The target is a MarR-family DNA-binding transcriptional regulator from Clostridia.

Target sequence: MDKVQALNELWHIVGMRMKSEMCSGKYPAILSISMIELSILETVERYPNCMMKKVSELLGLPKSTLTSAAKRLEAKGYLRRSQSDSDKRAYNLELTEWGAQAQTEHREIEKSIFENLLQQLNTEETSIFLELFTKAVN

Starting binder: SELEKILAELEAGIEETEKEYEEVVENYDDEEPEVMKILSSLTETNNGLQIAKAKVQAAIAAQ

Folding the sequences together gives this model.
């Protein structure tokens, strides 16, 4: 089997497990939002008080796609607008408490998935895996 | 039960709030300052309702 294809197959297994957890019913804030919407929440959390243009640049999304998704998130109570300090006609994006809850749930899902993966490895195997993975991603 | 009635009321409020938000965006310029104040109020209302709904759902599950 091609090594790149083998890695891709493992990646898909992890992705399917994450999708299954998101749909499990244990995570009410994340259940209601799309993957694009989740990416926007993560970006806004990482860059607090960011402007819409900054989010568009970071995610590589067309402005119309981003504008529509952000308005849906605002309508659903995940994002709020705040007035930009530098331009009164512009606004920044912030997470609401509900938006922050969605991000907390996202992190809990990732933790659950990775804890389950590492349970398949003993202590020595875990150390080797993390060392090699760190080398590969840096 | 009383918690289930409260949950139903919260769900109805969320649906109405989201519908109102969509109607405002459809009919007005959402970058006008007074329109933005209305939209911000609706966003904060939904945020509060979602948090309240999650707390009620947790209380029902704990019964």
């Amino acid at each position: 089997m091609d090594k790149v294809q083998a890695l891709n197959e493992l990646w898909h297994i992890v992705g399917m497990r994450m999708k299954s957890e998101m749909c499990s019913g244990k995570y009410p804030a994340i259940l209601s939002i799309s993957m694009i919407e989740l990416s926007i929440l993560e970006t806004v959390e990482r860059y607090p008080n960011c402007m819409m243009k900054k989010v568009s640049e970071l995610l590589g999304l067309p402005k119309s796609t981003l504008t529509s998704a952000a308005k849906r998130l605002e309508a659903k109570g995940y994002l709020r607008r705040s007035q930009s300090d530098s331009d009164k006609r512009a606004y920044n994006l912030e997470l609401t408490e509900w938006g922050a809850q969605a991000q907390t749930e996202h992190r809990e899902i990732e933790k659950s998935i990775f804890e389950n993966l590492l349970q398949q490895l003993n202590t020595e195997e875990t150390s080797i895996f993390l060392e090699l993975f760190t080398k590969a991603v840096n | 039960s009383e918690l289930e009635k409260i949950l139903a009321e919260l769900e109805a409020g969320i649906e109405e709030t989201e519908k109102e938000y969509e109607e405002v965006v459809e009919n007005y310029d959402d970058e006008e300052p007074e329109v933005m104040k209305i939209l911000s109020s609706l966003t904060e209302t939904n945020n509060g309702l979602q948090i309240a709904k999650a707390k009620v759902q947790a209380a029902i599950a704990a019964q």

All structures here are computer models, and every effect on binding is predicted from them rather than measured.

## Variant 1

Q: What do E44→D and I51→F do for the starting binder?

A: They are predicted to be beneficial, and this variant becomes the parent sequence. On the binder's second helix, D44 keeps the salt bridge to target R80. Where I51 met only target E97, F51 also reaches W98 and Q101. The broader ring plausibly covers this patch better, though neither swap is tested alone.

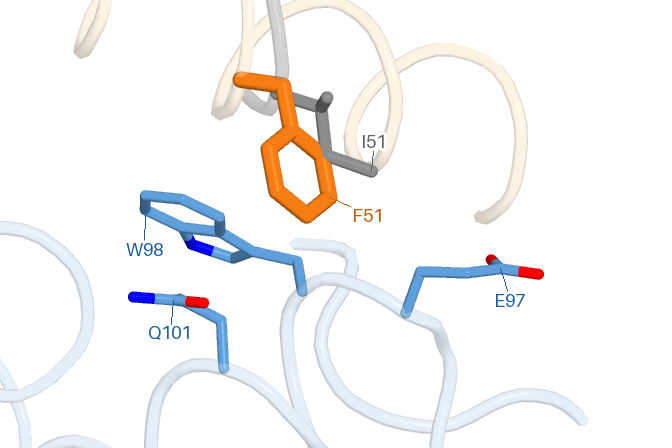
I51→F beside target E97, W98 and Q101, with the old side chain gray, the new one orange and target residues blue. These views use one predicted model apiece and draw its polar contacts as dashes; the text goes by what most predictions agree on, which may be fewer bonds.

## Variant 2

Q: How do T43→S and N47→S fare on the second helix?

A: They come out ahead in the prediction and are carried forward. S43 keeps a hydrogen bond to the target backbone at E74 and adds one at L79. S47 gives up a bond to target E97 but retains the one to W98's backbone. Small hydroxyl side chains may fit more easily against this exposed main chain.

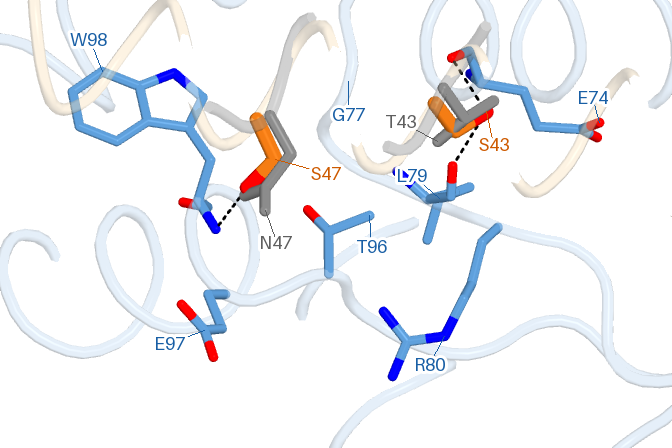
T43→S and N47→S with target E74, L79, E97 and W98.

## Variant 3

Q: What happens with E31→Y and D44→S?

A: The pair is predicted to be neutral, so the parent sequence stays. In the binder's loop, Y31 rests on target R89 and Y91 in place of a salt bridge to R89. S44 turns the bridge to target R80 into a hydrogen bond. The new contacts may roughly repay the lost charge pairs.

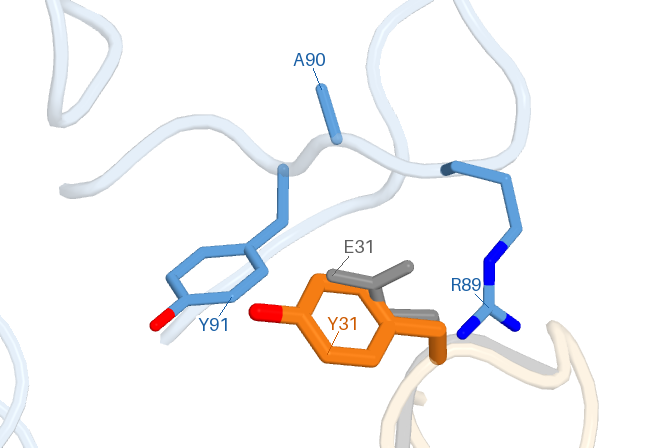
E31→Y near target R89, A90 and Y91.

## Variant 4

Q: What is the effect of V25→D with P33→G?

A: The calculation strongly disfavors them, and both are dropped. On the first helix, D25 forms a salt bridge with target K71, which valine only grazed. At the start of the second, G33 loses proline's contact with target K88. The new bridge may not repay stripping water from aspartate, or glycine may loosen the helix.

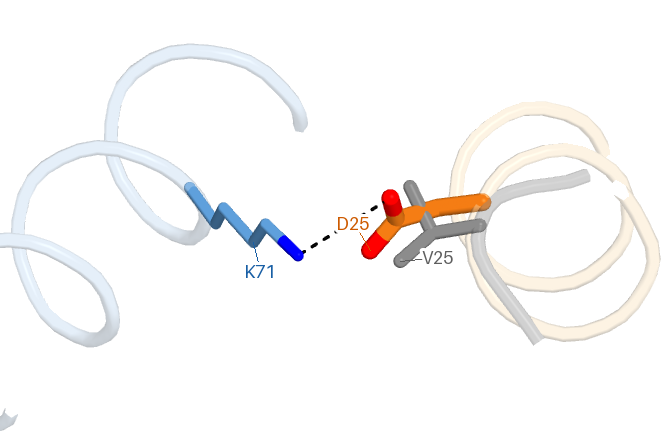
V25→D beside target K71.

## Variant 5

Q: How do G13→A, E22→Y, Y28→H and N46→M do together?

A: They are favored by the calculation, and all four enter the parent sequence. Y22, on the first helix, gains a contact with target A75. M46, on the second, loses a hydrogen bond to that residue's backbone but still lies against target K76 and G77, while binder Q50 gains a bond to K76's backbone. Positions 13 and 28 make no lasting contact before or after. Added nonpolar packing may help, but the credit cannot be divided.

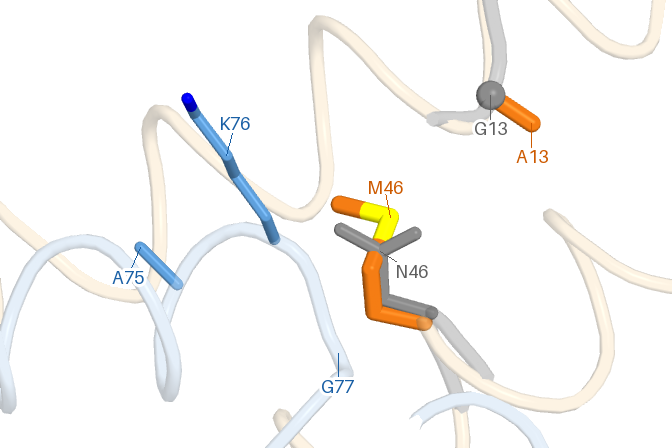
N46→M and G13→A, with target A75, K76 and G77.

## Variant 6

Q: What follows from Y21→E and S47→R?

A: The variant falls far behind in the prediction and is discarded. In the parent sequence, Y21 on the first helix hydrogen-bonds to target E74 and leans on E74 and A75, while S47 sits against target T96. The variant cannot be placed reliably, so explanations are tentative: glutamate could repel E74, and arginine could crowd the serine's site.

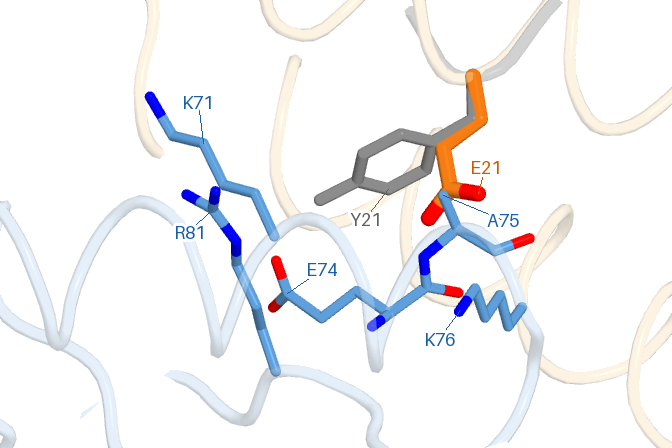
Y21→E overlaid on the parent sequence's pose, near target K71, E74 and A75.

## Variant 7

Q: What about I6→R, E11→L, A12→G and S41→A?

A: The prediction is essentially unchanged, and none is kept. These helical positions have no persistent contact with the target in either form, which probably explains the indifference.

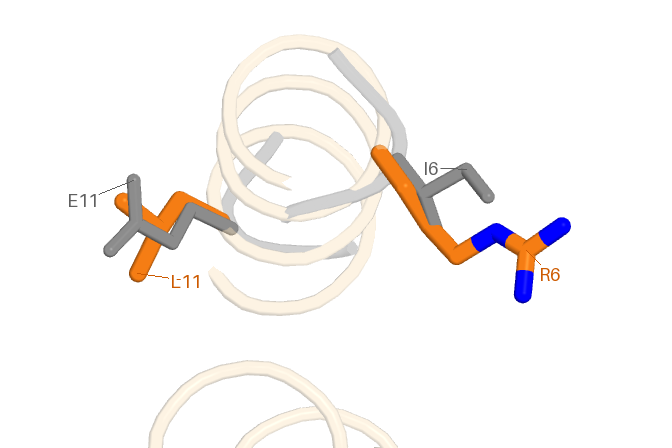
I6→R and E11→L, with no target residue near enough to draw.

## Variant 8

Q: How does the binder respond to E31→D and D44→A?

A: The swaps are predicted to be neutral and are not retained. Both shorter side chains lose their salt bridges, to target R89 and R80 respectively, while binder E18 gains one to target K76. Either the lost bridges contribute little or the new one compensates.

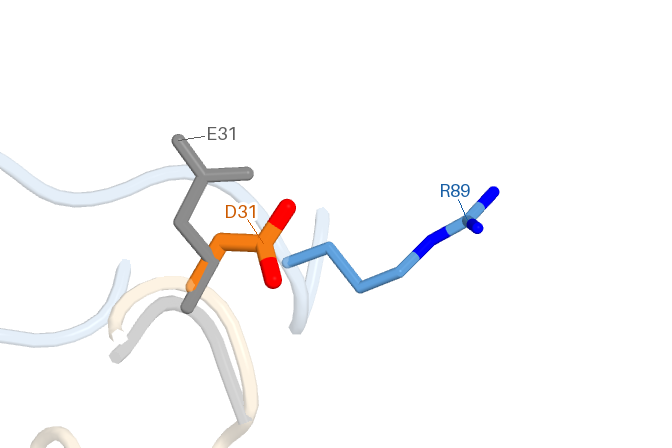
E31→D beside target R89.

## Variant 9

Q: Where do E18→Q, Y21→V, E31→D and M46→F lead?

A: They are predicted to be strongly deleterious, and the parent sequence stands. The original residues touch the target's E74–G77 stretch and R89, but no dependable arrangement emerges for their replacements. Losing the ring and hydroxyl of Y21 is one suspect among four changes.

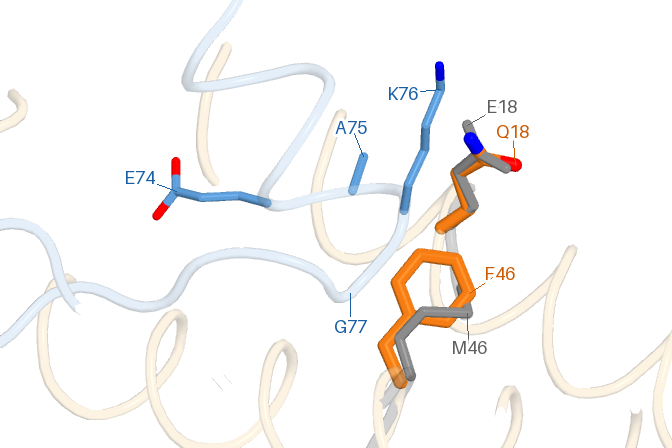
M46→F and E18→Q with target E74, A75, K76 and G77.

## Variant 10

Q: What comes of D30→W and M46→Q?

A: They come out level in the prediction and are left aside. Loop residue W30 trades salt bridges to target K71 and R81 for broad contact that includes M52, T67, A70 and Y91. Q46 adds a hydrogen bond to target A75's backbone, while binder Q50 loses its bond to K76. The extra packing may only offset the polar losses.

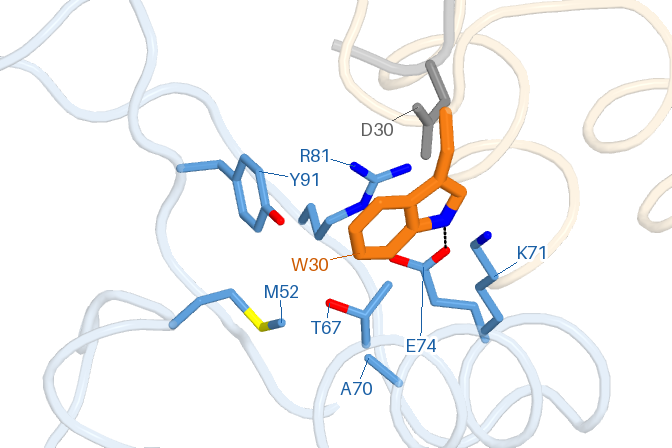
D30→W among target M52, T67, A70, K71, E74, R81 and Y91.

## Variant 11

Q: How do Y21→N, E31→Q, M46→Q and S47→L compare with the parent sequence?

A: The calculation puts them far behind, so none is adopted. No trustworthy complex is available to inspect. Asparagine removes the ring that lay on target E74 and A75, leucine lacks serine's hydroxyl for bonding to target W98's backbone, and Q31 has no charge to pair with target R89. Since swaps at 31 and 46 are tolerated elsewhere, 21 and 47 are the likelier causes.

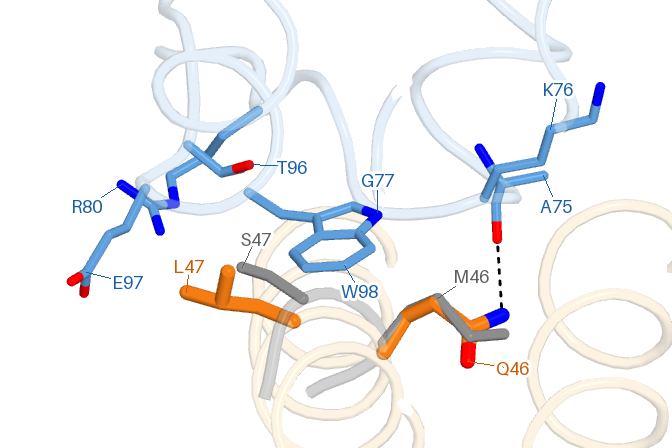
S47→L and M46→Q with target A75, K76, G77, T96 and W98.

## Variant 12

Q: What do M36→V and M46→R change on the second helix?

A: Their predicted effect is neutral, leaving the parent sequence in place. V36 touches target R81 and Y91, as methionine does. R46 still lies along target K76 and G77 and adds a bond to A75's backbone, so its long stem may stand in for methionine.

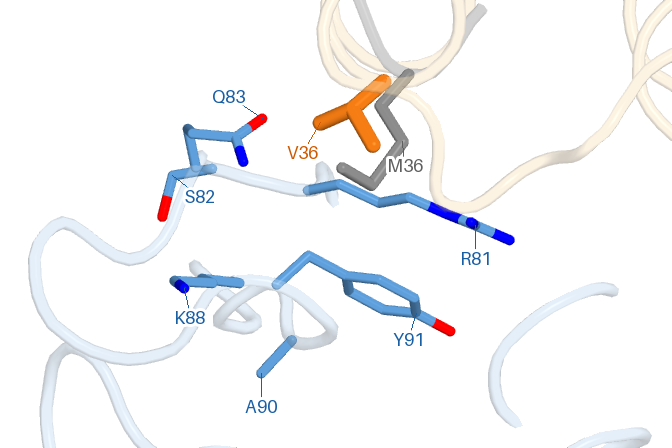
M36→V near target R81, Q83 and Y91.

## Variant 13

Q: And if M46→R is paired with Y22→L?

A: This combination is disfavored by the calculation and dropped. R46 bonds to the target backbone at A75 and K76, but L22 loses tyrosine's contact with A75, and binder V25 slips off target K71. Because R46 is tolerated in variant 12, the missing tyrosine is the more probable cause.

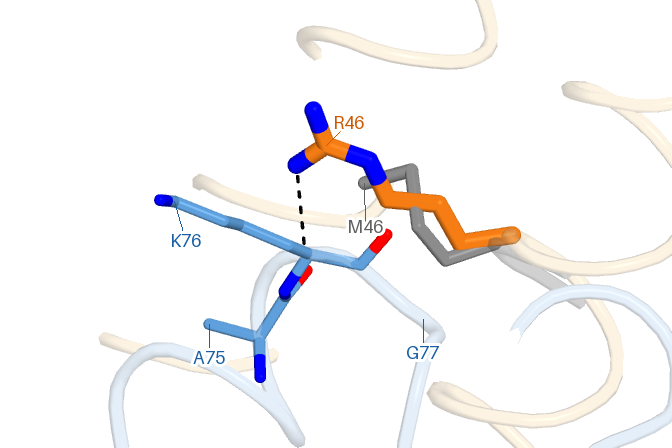
M46→R beside target A75, K76 and G77.

## Variant 14

Q: What is the result of V25→I and S43→N?

A: The calculation finds little difference, and neither is kept. I25 only brushes target K71, against which valine sits. N43 retains the bond to target E74's backbone and touches L79 instead of bonding to it, suggesting that serine's second bond is replaceable.

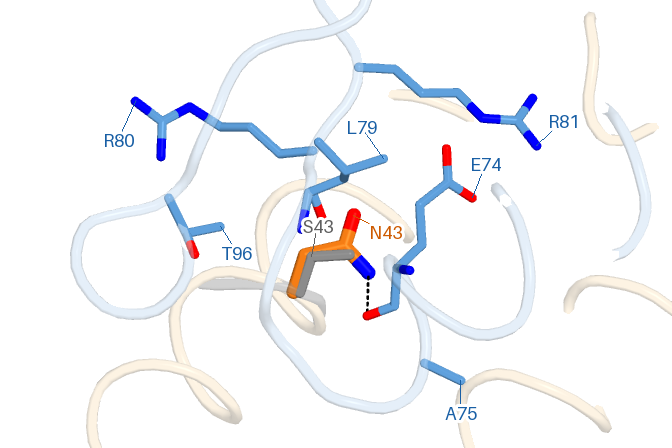
S43→N with target E74, L79 and R80.

## Variant 15

Q: How do V25→K and E32→D turn out?

A: They are predicted to be deleterious and are discarded. K25 still touches target K71 but brings a positive charge near R81, and binder D30 loses its bridge to K71. In the loop, D32 gives up glutamate's bridge to target R89. Repulsion within this basic patch is a plausible explanation.

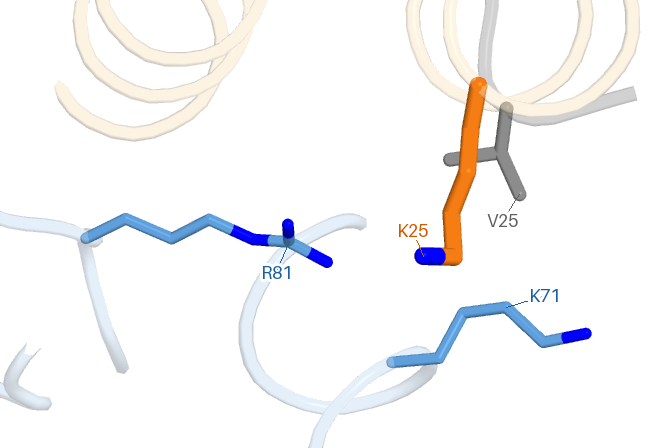
V25→K near target K71 and R81.

## Variant 16

Q: What do L39→R and Q50→L bring to the second helix?

A: They come out behind in the prediction, so the parent sequence holds. Leucine 39 scarcely reaches target R81, whereas R39 puts a like charge beside it while bridging to target E74. Binder D30 loses both its salt bridge and its hydrogen bond to R81. L50 stays on target W98 but loses the bond to K76's backbone. The disturbance around R81 may outweigh the new bridge.

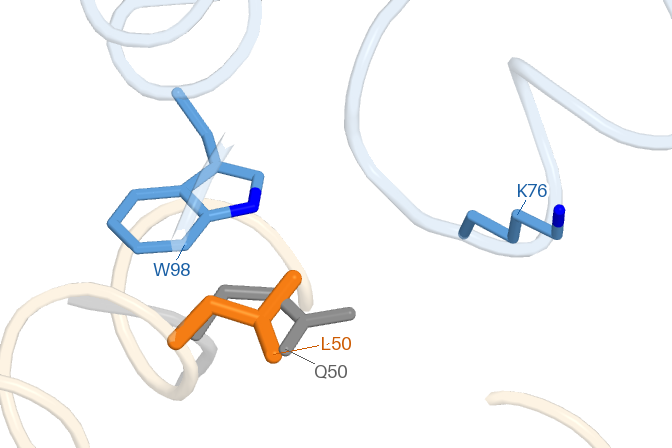
Q50→L with target K76 and W98.

## Variant 17

Q: What happens when E32→W accompanies Q50→N?

A: The prediction is a tie, and the parent sequence is unchanged. N50 reproduces glutamine's bond to target K76's backbone and its contact with W98. W32 loses the bridge to target R89 without a replacement, which suggests that this bridge is dispensable.

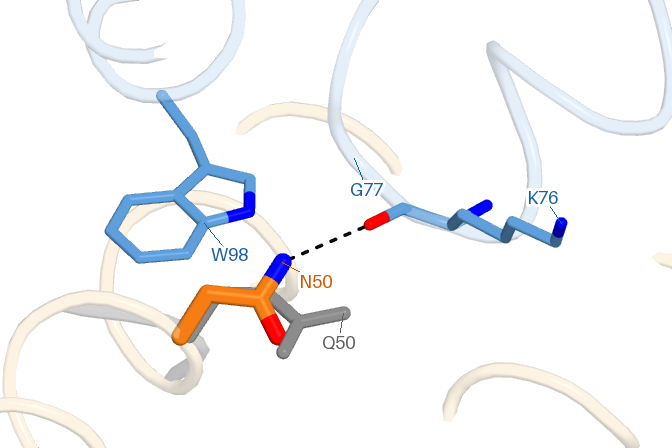
Q50→N near target K76, G77 and W98.

## Variant 18

Q: How does M46→Q fare alongside Q50→E?

A: The pair is predicted to be neutral and is not carried forward. E50 keeps contact with target W98 but loses the bond to K76's backbone, while Q46 gains one to target A75's. One hydrogen bond may substitute for the other.

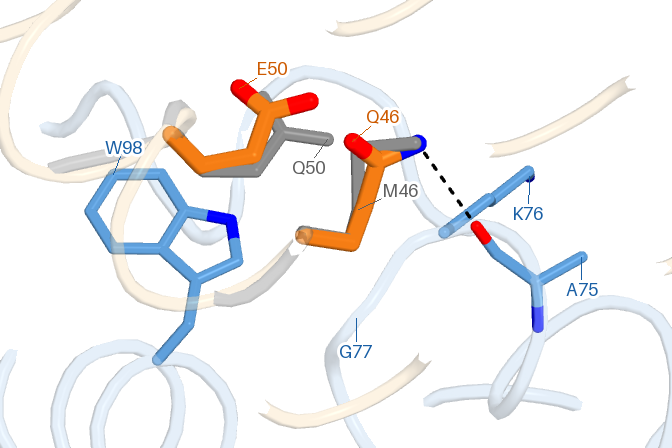
M46→Q and Q50→E with target A75, K76, G77 and W98.

## The resulting design

Variant 5 is the best overall, far ahead of the starting binder in the prediction and with a confidently modelled interface. It carries G13→A, E22→Y, Y28→H, T43→S, E44→D, N46→M, N47→S and I51→F.

Final binder: SELEKILAELEAAIEETEKEYYEVVENHDDEEPEVMKILSSLSDTMSGLQFAKAKVQAAIAAQ

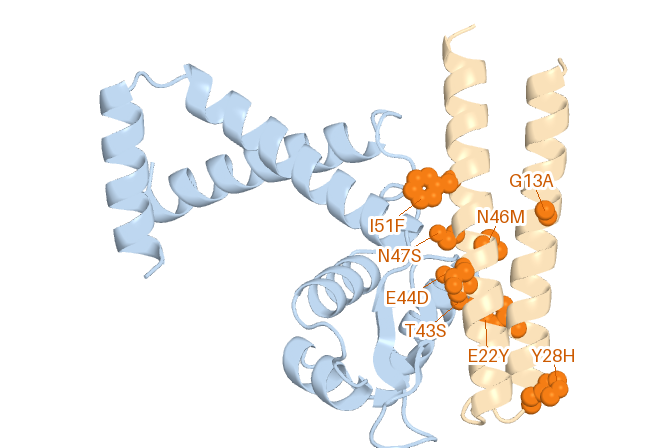
The final complex, with the target pale blue, the binder pale orange and side chains that differ from the start as orange spheres.

## What this target wants

Because the swaps come in groups, preferences at single positions are inferences. On the binder's first helix, the predictions favor tyrosines at 21 and 22 against the target's E74–A75 patch, and valine or isoleucine at 25 near target K71. On the second, they favor small polar side chains at 43 and 47 that bond to the target backbone, and an aromatic ring at 51 over target W98. Position 46 accepts methionine, glutamine or arginine, and 50 accepts several polar residues.

The binder's acidic loop complements target K71, R81 and R89, although individual bridges can be traded away. The predictions argue against variants that replace Y21 or Y22, put bulk at 47, place either charge at 25, exchange P33 for glycine, or bring positive charge close to target R81.